Student: The target is a YokE-like PH domain-containing protein from Actinocatenispora: MDTFSLSLLPAAADAGLDTLTVSRHVPVFRRDVGRHDTTLAVAQCVDPNRFINAGLVLLLTRRRLVVTRQSRLFDRVRPLISADLTELAEIDWTPRDRIGLLDLRFAVDGDRHHLWVRAPHRQQLGHLVSVFGRTFAAGTDELAARRHAPGRNIPRQR

The starting design is an 87-residue minibinder: DFENFILMLLGYSDRSSDEELEELFDRLLDIYRSVRNGRGVDLARVYRVSRRVIERLKARGVIDEEQFEEAMDNLIRYLREEAERRQ

Predicted complex (target, then binder):
Amino acid sequence: MDTFSLSLLPAAADAGLDTLTVSRHVPVFRRDVGRHDTTLAVAQCVDPNRFINAGLVLLLTRRRLVVTRQSRLFDRVRPLISADLTELAEIDWTPRDRIGLLDLRFAVDGDRHHLWVRAPHRQQLGHLVSVFGRTFAAGTDELAARRHAPGRNIPRQR
Amino acid sequence: DFENFILMLLGYSDRSSDEELEELFDRLLDIYRSVRNGRGVDLARVYRVSRRVIERLKARGVIDEEQFEEAMDNLIRYLREEAERRQ
């Protein structure tokens, strides 16, 4: 079992994802995620600006952000968003404590996205805030290190 | 699922400057918290509050007729499913 799969299962359990949901979305995640990548968070989410009945799942790893959707008509899971973390722009994450979710906004290739990321309880919301904070606010040095694994070029500031 | 449906109604209500939707938001939020925590909810109350929100969204032009019909169909379906589960 690879590092991605070993890290995904506990994260899915903590996020309250049922086994059927996980089994349907994992094959799609594996198309976009390397075997040695590490799951940082997985969660159900919704687009608060659309009135469609959508089964969205967000996956955040050390290298990628992937959002998948299960279609009711085809009973299939398809990627909606799949991006390297370095391709994300204008990322903003805000806990909405009254609702109990993370308000997430970002851009990929000029397309803006807005998601409400579900947390089944306060501890999971705290985990989401911590993961996004460590991943994006600590930011440039860690992302640069990921890009610079074997054969590295060290960025110059001047 | 039913939790996601209520969240979508909350999202539309949260973005509105409509005074009635602001008042209904707190009622929707209470329903959402009850569903999320596995507590029993009064299905008649869920229907009344959700219907008022959907009707107000339509009246304000936030959703069109097709979206209104879809929302009402989903509401009725989710309530029927929950009522059957309790039997």

How does it sit?

Tutor: Every structure and outcome here is computed, with no experiment to confirm it. On binder helix 1, Asn4 and Leu7 lie against the target's strands, while Met8, Leu9 and Tyr12 meet Phe51 in a target loop. Helix 2 rests against target Arg98 and Ile99. Each round mutates the best design so far, the template.

Student: Binder Asp1 forms a salt bridge with target Arg118. Is D1M worth pursuing?

Tutor: Not for binding, which is predicted to be unchanged. Methionine only grazes Arg118, so this terminal salt bridge seems dispensable.

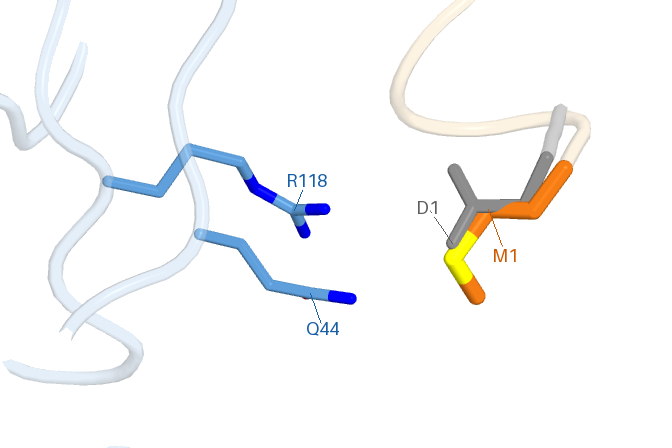
D1M beside target Gln44 and Arg118, with the old side chain gray, the new one orange and target residues blue. Only one of the repeated predictions is pictured each time, with dashes for its possible hydrogen bonds; the description keeps to bonds found in a majority of the models.

Student: In helix 1, binder Leu10 brushes target Ile99 and Trp116. What would you anticipate from L10Y?

Tutor: A large decline in predicted binding. No reliable pose emerges, so contacts cannot explain it. Perhaps the ring lacks room.

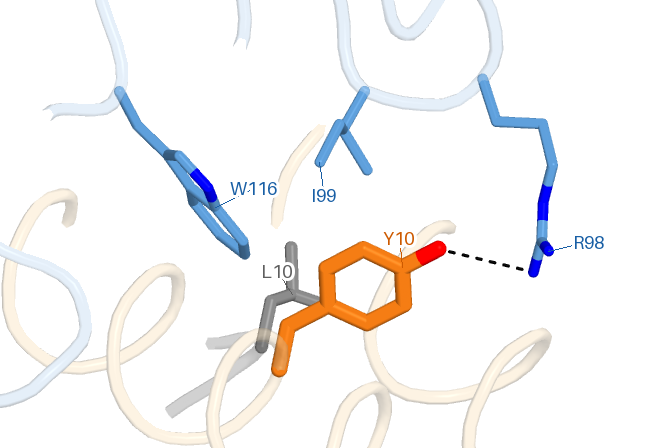
L10Y with target Arg98, Ile99 and Trp116.

Student: Binder Asn4 lies against target Val46 and Arg118, hydrogen-bonding to the latter. How does N4S stack up against the template?

Tutor: Behind it in predicted binding. The pose is uncertain, but serine may be too short to replace the amide's contacts.

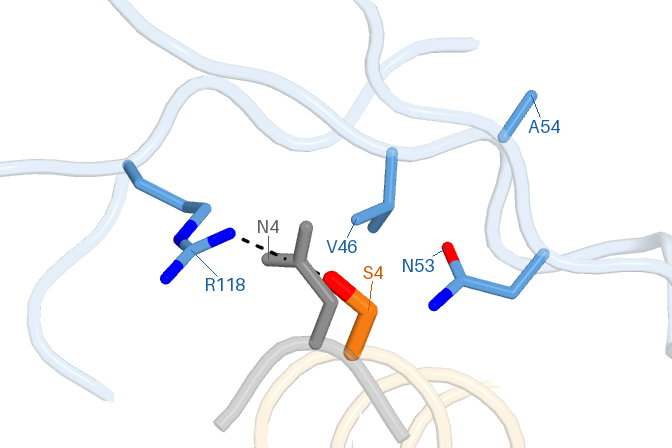
N4S with target Val46, Asn53, Ala54 and Arg118.

Student: Binder Arg15, in helix 1, touches and hydrogen-bonds to target Asn49. Is R15Q worth pursuing?

Tutor: Yes, it is predicted to bind better and becomes the template. Gln15 rests on target Arg96, while binder Glu70 gains a salt bridge to target Arg50 and a hydrogen bond to the Phe51 backbone. Removing a positive charge may let the helix settle near Arg96.

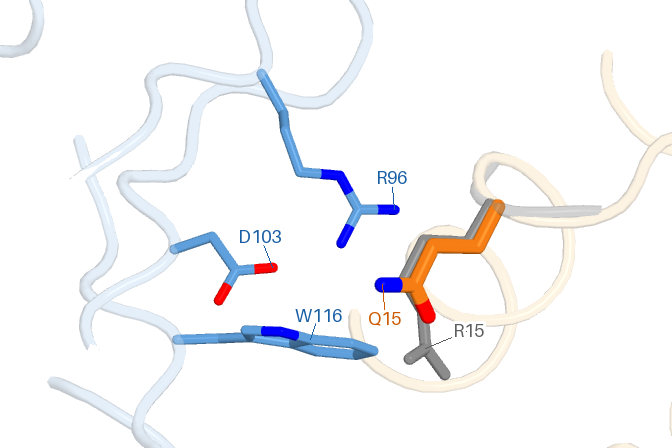
R15Q with target Arg96, Asp103 and Trp116, the old binder overlaid on the new pose.

Student: Binder Met8 now contacts target Val46, Pro48, Arg50 and Phe51. What would you expect from M8V?

Tutor: A predicted improvement, which carries forward. Val8 meets target Val46, Phe51 and Trp116, and binder Ile63 and Glu70 gain packing against Phe51. A compact hydrophobic side chain probably lets the surfaces fit more closely.

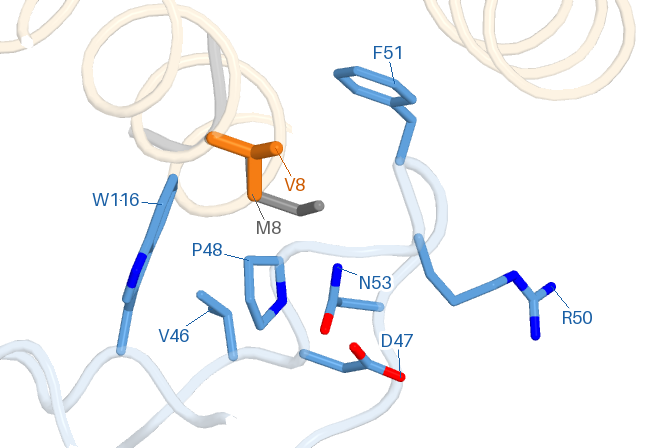
M8V amid target residues including Val46, Pro48, Phe51 and Trp116.

Student: Binder Leu10 touches target Ile99. Binder Tyr12 contacts target Pro48 and Phe51, hydrogen-bonding to the Pro48 backbone, and Tyr32 in helix 2 skims target Ile99 and Arg118. How do L10E, Y12I and Y32R together compare with the template?

Tutor: They fall behind in predicted binding. Glu10 hardly reaches Ile99, and Ile12 keeps only Phe51. Arg32 hydrogen-bonds to the Ile99 backbone but sits near the similarly charged Arg118. Lost packing and repulsion could both contribute, though this round cannot separate them.

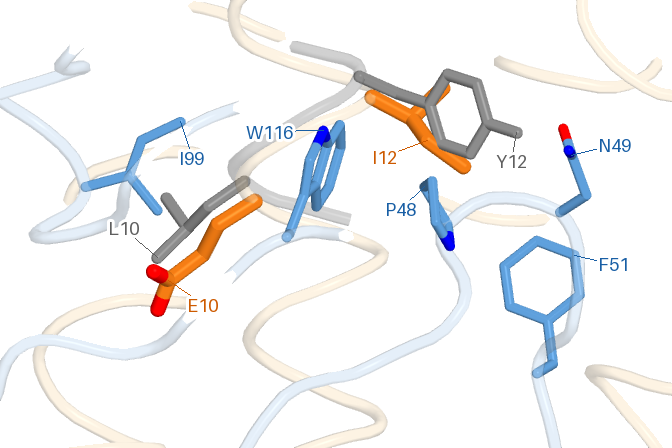
Y12I and L10E with target Pro48, Asn49, Phe51, Ile99 and Trp116.

Student: Binder Asp1 now grazes target Asn53, binder Leu7 touches target Leu101 and Arg118, and binder Asp14 forms salt bridges with target Arg96 and Arg98. Is combining D1M, L7F and D14E worthwhile?

Tutor: Yes, modelled binding improves, and all three enter the template. Met1 makes a backbone-to-backbone hydrogen bond with Asn53. Phe7 spans target Val46, Leu101, Trp116 and Arg118. Glu14 keeps the Arg96 bridge and lies along target Arg96, Arg98 and Ile99. Broader packing may help, but no single mutation can take the credit.

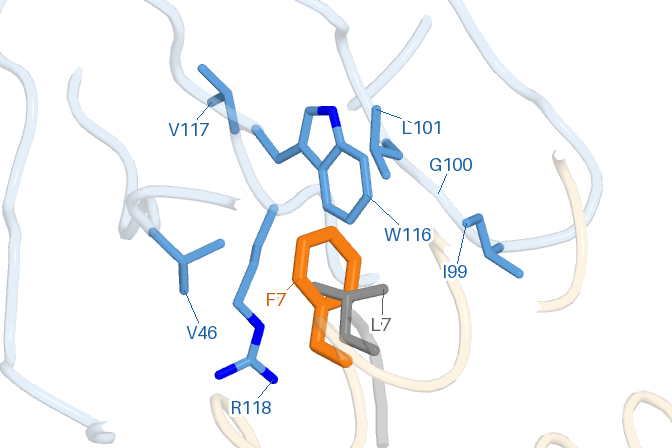
L7F with target residues including Val46, Leu101, Trp116 and Arg118.

Student: Given that salt bridge and packing at binder Glu14, what would you anticipate from E14P?

Tutor: A steep predicted decline. Pro14 scarcely contacts target Arg96, and binder Tyr12 and Gln15 lose packing too. Proline lacks a backbone amide hydrogen and probably distorts helix 1.

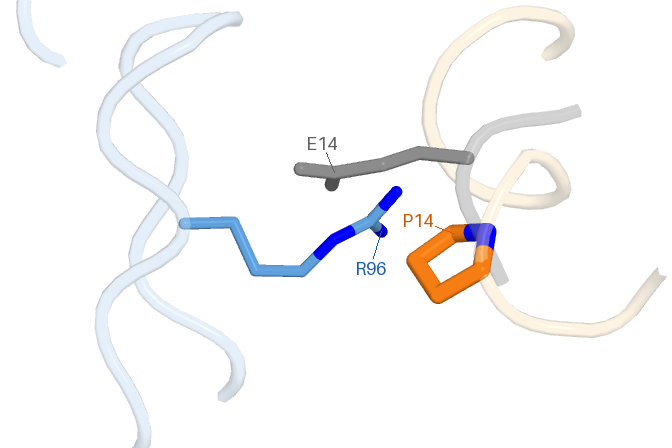
E14P near target Arg96, the old binder overlaid on the new pose.

Student: How does E14S, replacing the same bridging glutamate, compare with the template?

Tutor: Roughly level in predicted binding, so Glu14 stays. Ser14 hydrogen-bonds to target Arg96, and binder Glu22 gains a salt bridge to target Arg98. This suggests that proline's cost comes more from backbone shape than from lost charge.

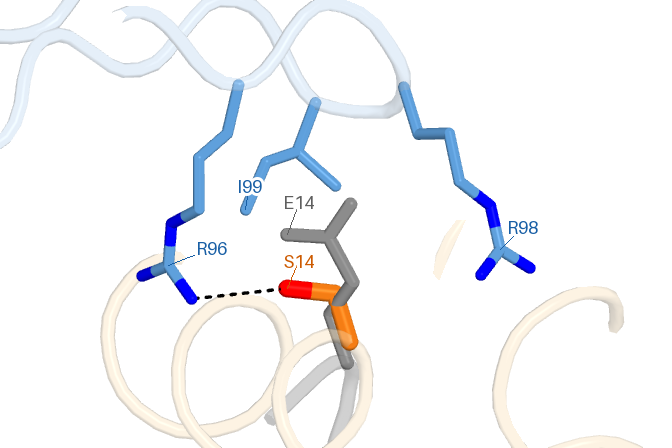
E14S with target Arg96, Arg98 and Ile99.

Student: In helix 4, binder Arg77 sits near another positive charge, target Arg72. Is R77Y worth pursuing?

Tutor: Not for predicted binding, which stays about the same. Tyr77 lies against Arg72, but binder Glu81 loses its salt bridge there. The effects may cancel, or this edge may matter little.

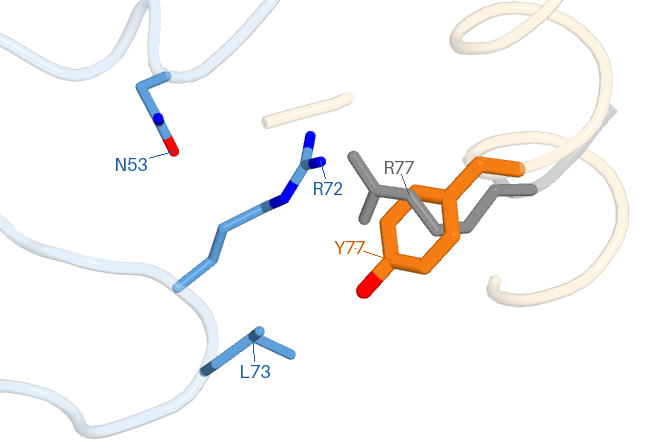
R77Y with target Asn53, Arg72 and Leu73.

Student: Binder Val8 currently touches target Val46 and Phe51. What would you expect from V8Y?

Tutor: A decline in computed binding. Tyr8 touches more of the target loop and hydrogen-bonds to the backbones of its Asp47 and Arg50, yet binder Glu14, Gln67 and Glu70 lose contacts. The ring may wedge the surfaces apart, consistent with valine outperforming methionine.

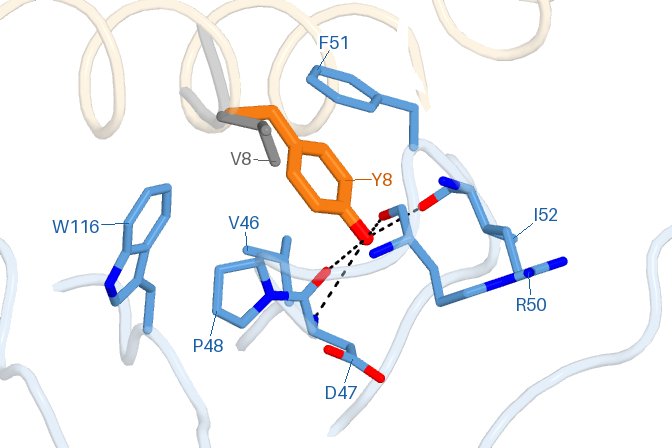
V8Y among target residues including Val46, Asp47, Arg50 and Phe51.

Student: Binder Tyr12 contacts target Pro48, Phe51 and Trp116 and hydrogen-bonds to the Pro48 backbone. How does Y12H stack up?

Tutor: Ahead in predicted binding, making it the template. His12 keeps that bond and both aromatic neighbours. Binder Asn4 and Asn74 gain hydrogen bonds to target Asn53, and binder Glu22 pairs with target Arg98. The smaller ring may preserve the useful contacts while easing the fit elsewhere.

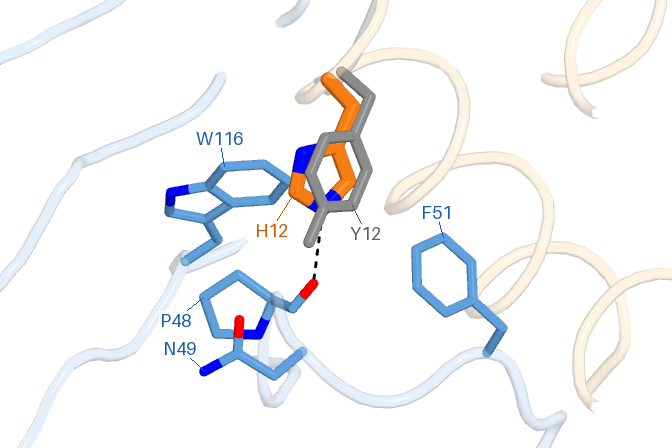
Y12H with target Pro48, Asn49, Phe51 and Trp116.

Student: Binder Leu29, in helix 2, now just brushes target Arg98. Is L29M worth pursuing?

Tutor: Not for binding, where the prediction hardly moves. Met29 reaches target Ile99, but extra packing there apparently adds little.

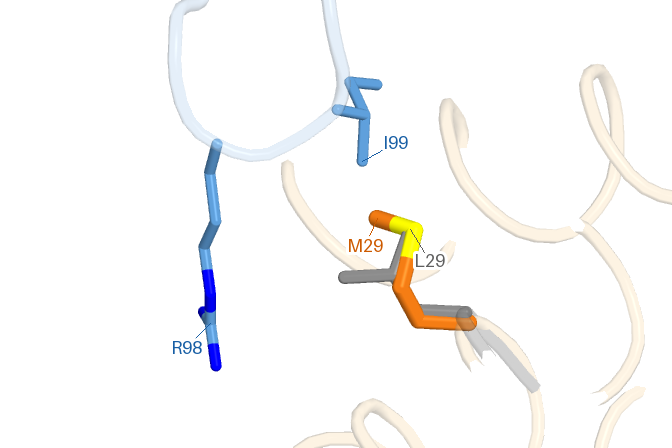
L29M with target Arg98 and Ile99.

Student: Binder Phe7 covers target Val46, Leu101, Trp116 and Arg118. What would you anticipate from F7S?

Tutor: Essentially no predicted change, so Phe7 stays. Ser7 hydrogen-bonds to Arg118, binder Phe5 reaches target Ile52, and binder Asp26 replaces Glu22 in bridging to target Arg98. These shifts may compensate, though they don't fully explain why losing the ring costs so little.

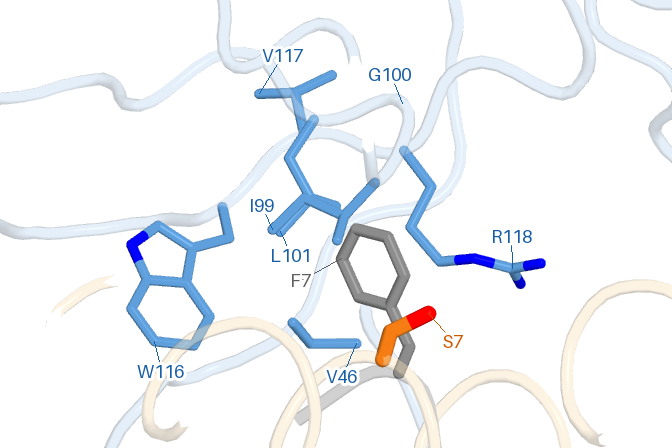
F7S with target residues including Val46, Leu101, Trp116 and Arg118.

Student: Binder Arg36, in helix 2, lightly touches target Arg118 and Pro120. How does R36K compare with the template?

Tutor: About level in modelled binding, and it is not kept. Lysine retains the charge and the same faint contacts, which probably explains the tie.

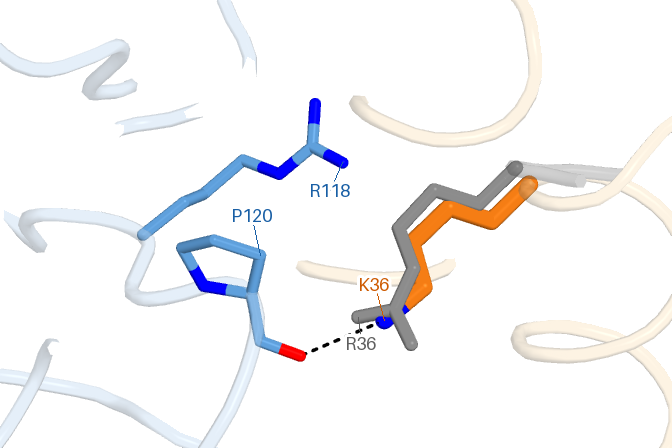
R36K with target Arg118 and Pro120.

Student: Which design is best overall?

Tutor: The one carrying D1M, L7F, M8V, Y12H, D14E and R15Q. It is predicted to bind far better than the start, with a confidently modelled interface.

Its sequence is: MFENFIFVLLGHSEQSSDEELEELFDRLLDIYRSVRNGRGVDLARVYRVSRRVIERLKARGVIDEEQFEEAMDNLIRYLREEAERRQ

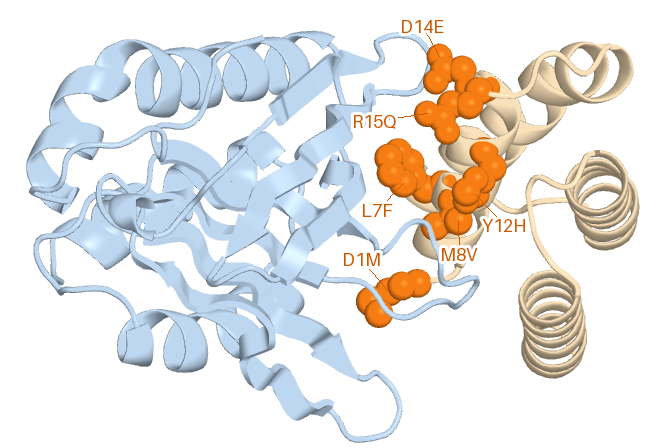
The final complex, with the target pale blue, the binder pale orange and side chains that differ from the start as orange spheres.

Student: What does this target want from a binder?

Tutor: The predictions favor a helix fitted closely between the target's Val46 and Trp116 strand surface and its Phe51 loop. On the binder, they favor a hydrogen-bonding asparagine at 4, leucine at 10 beside target Ile99, compact hydrophobic valine at 8, and histidine at 12 to reach the backbone of target Pro48. Near target Arg96, they favor neutral glutamine over arginine at binder position 15 and accept glutamate or serine at 14. Position 7 takes either a packing ring or a small hydrogen-bonding group.

Supporting contacts come from binder Glu22 and Phe25 at target Arg98, and from binder Gln67, Glu70 and Asn74 along the Phe51 loop. Binder positions 1, 29, 36 and 77 tolerate the mutations tried.

The predictions argue against tyrosine at 8 or 10, serine at 4, proline at 14, and the combination of L10E, Y12I and Y32R. They favor side chains that suit the whole interface over those that simply make the most contacts of their own.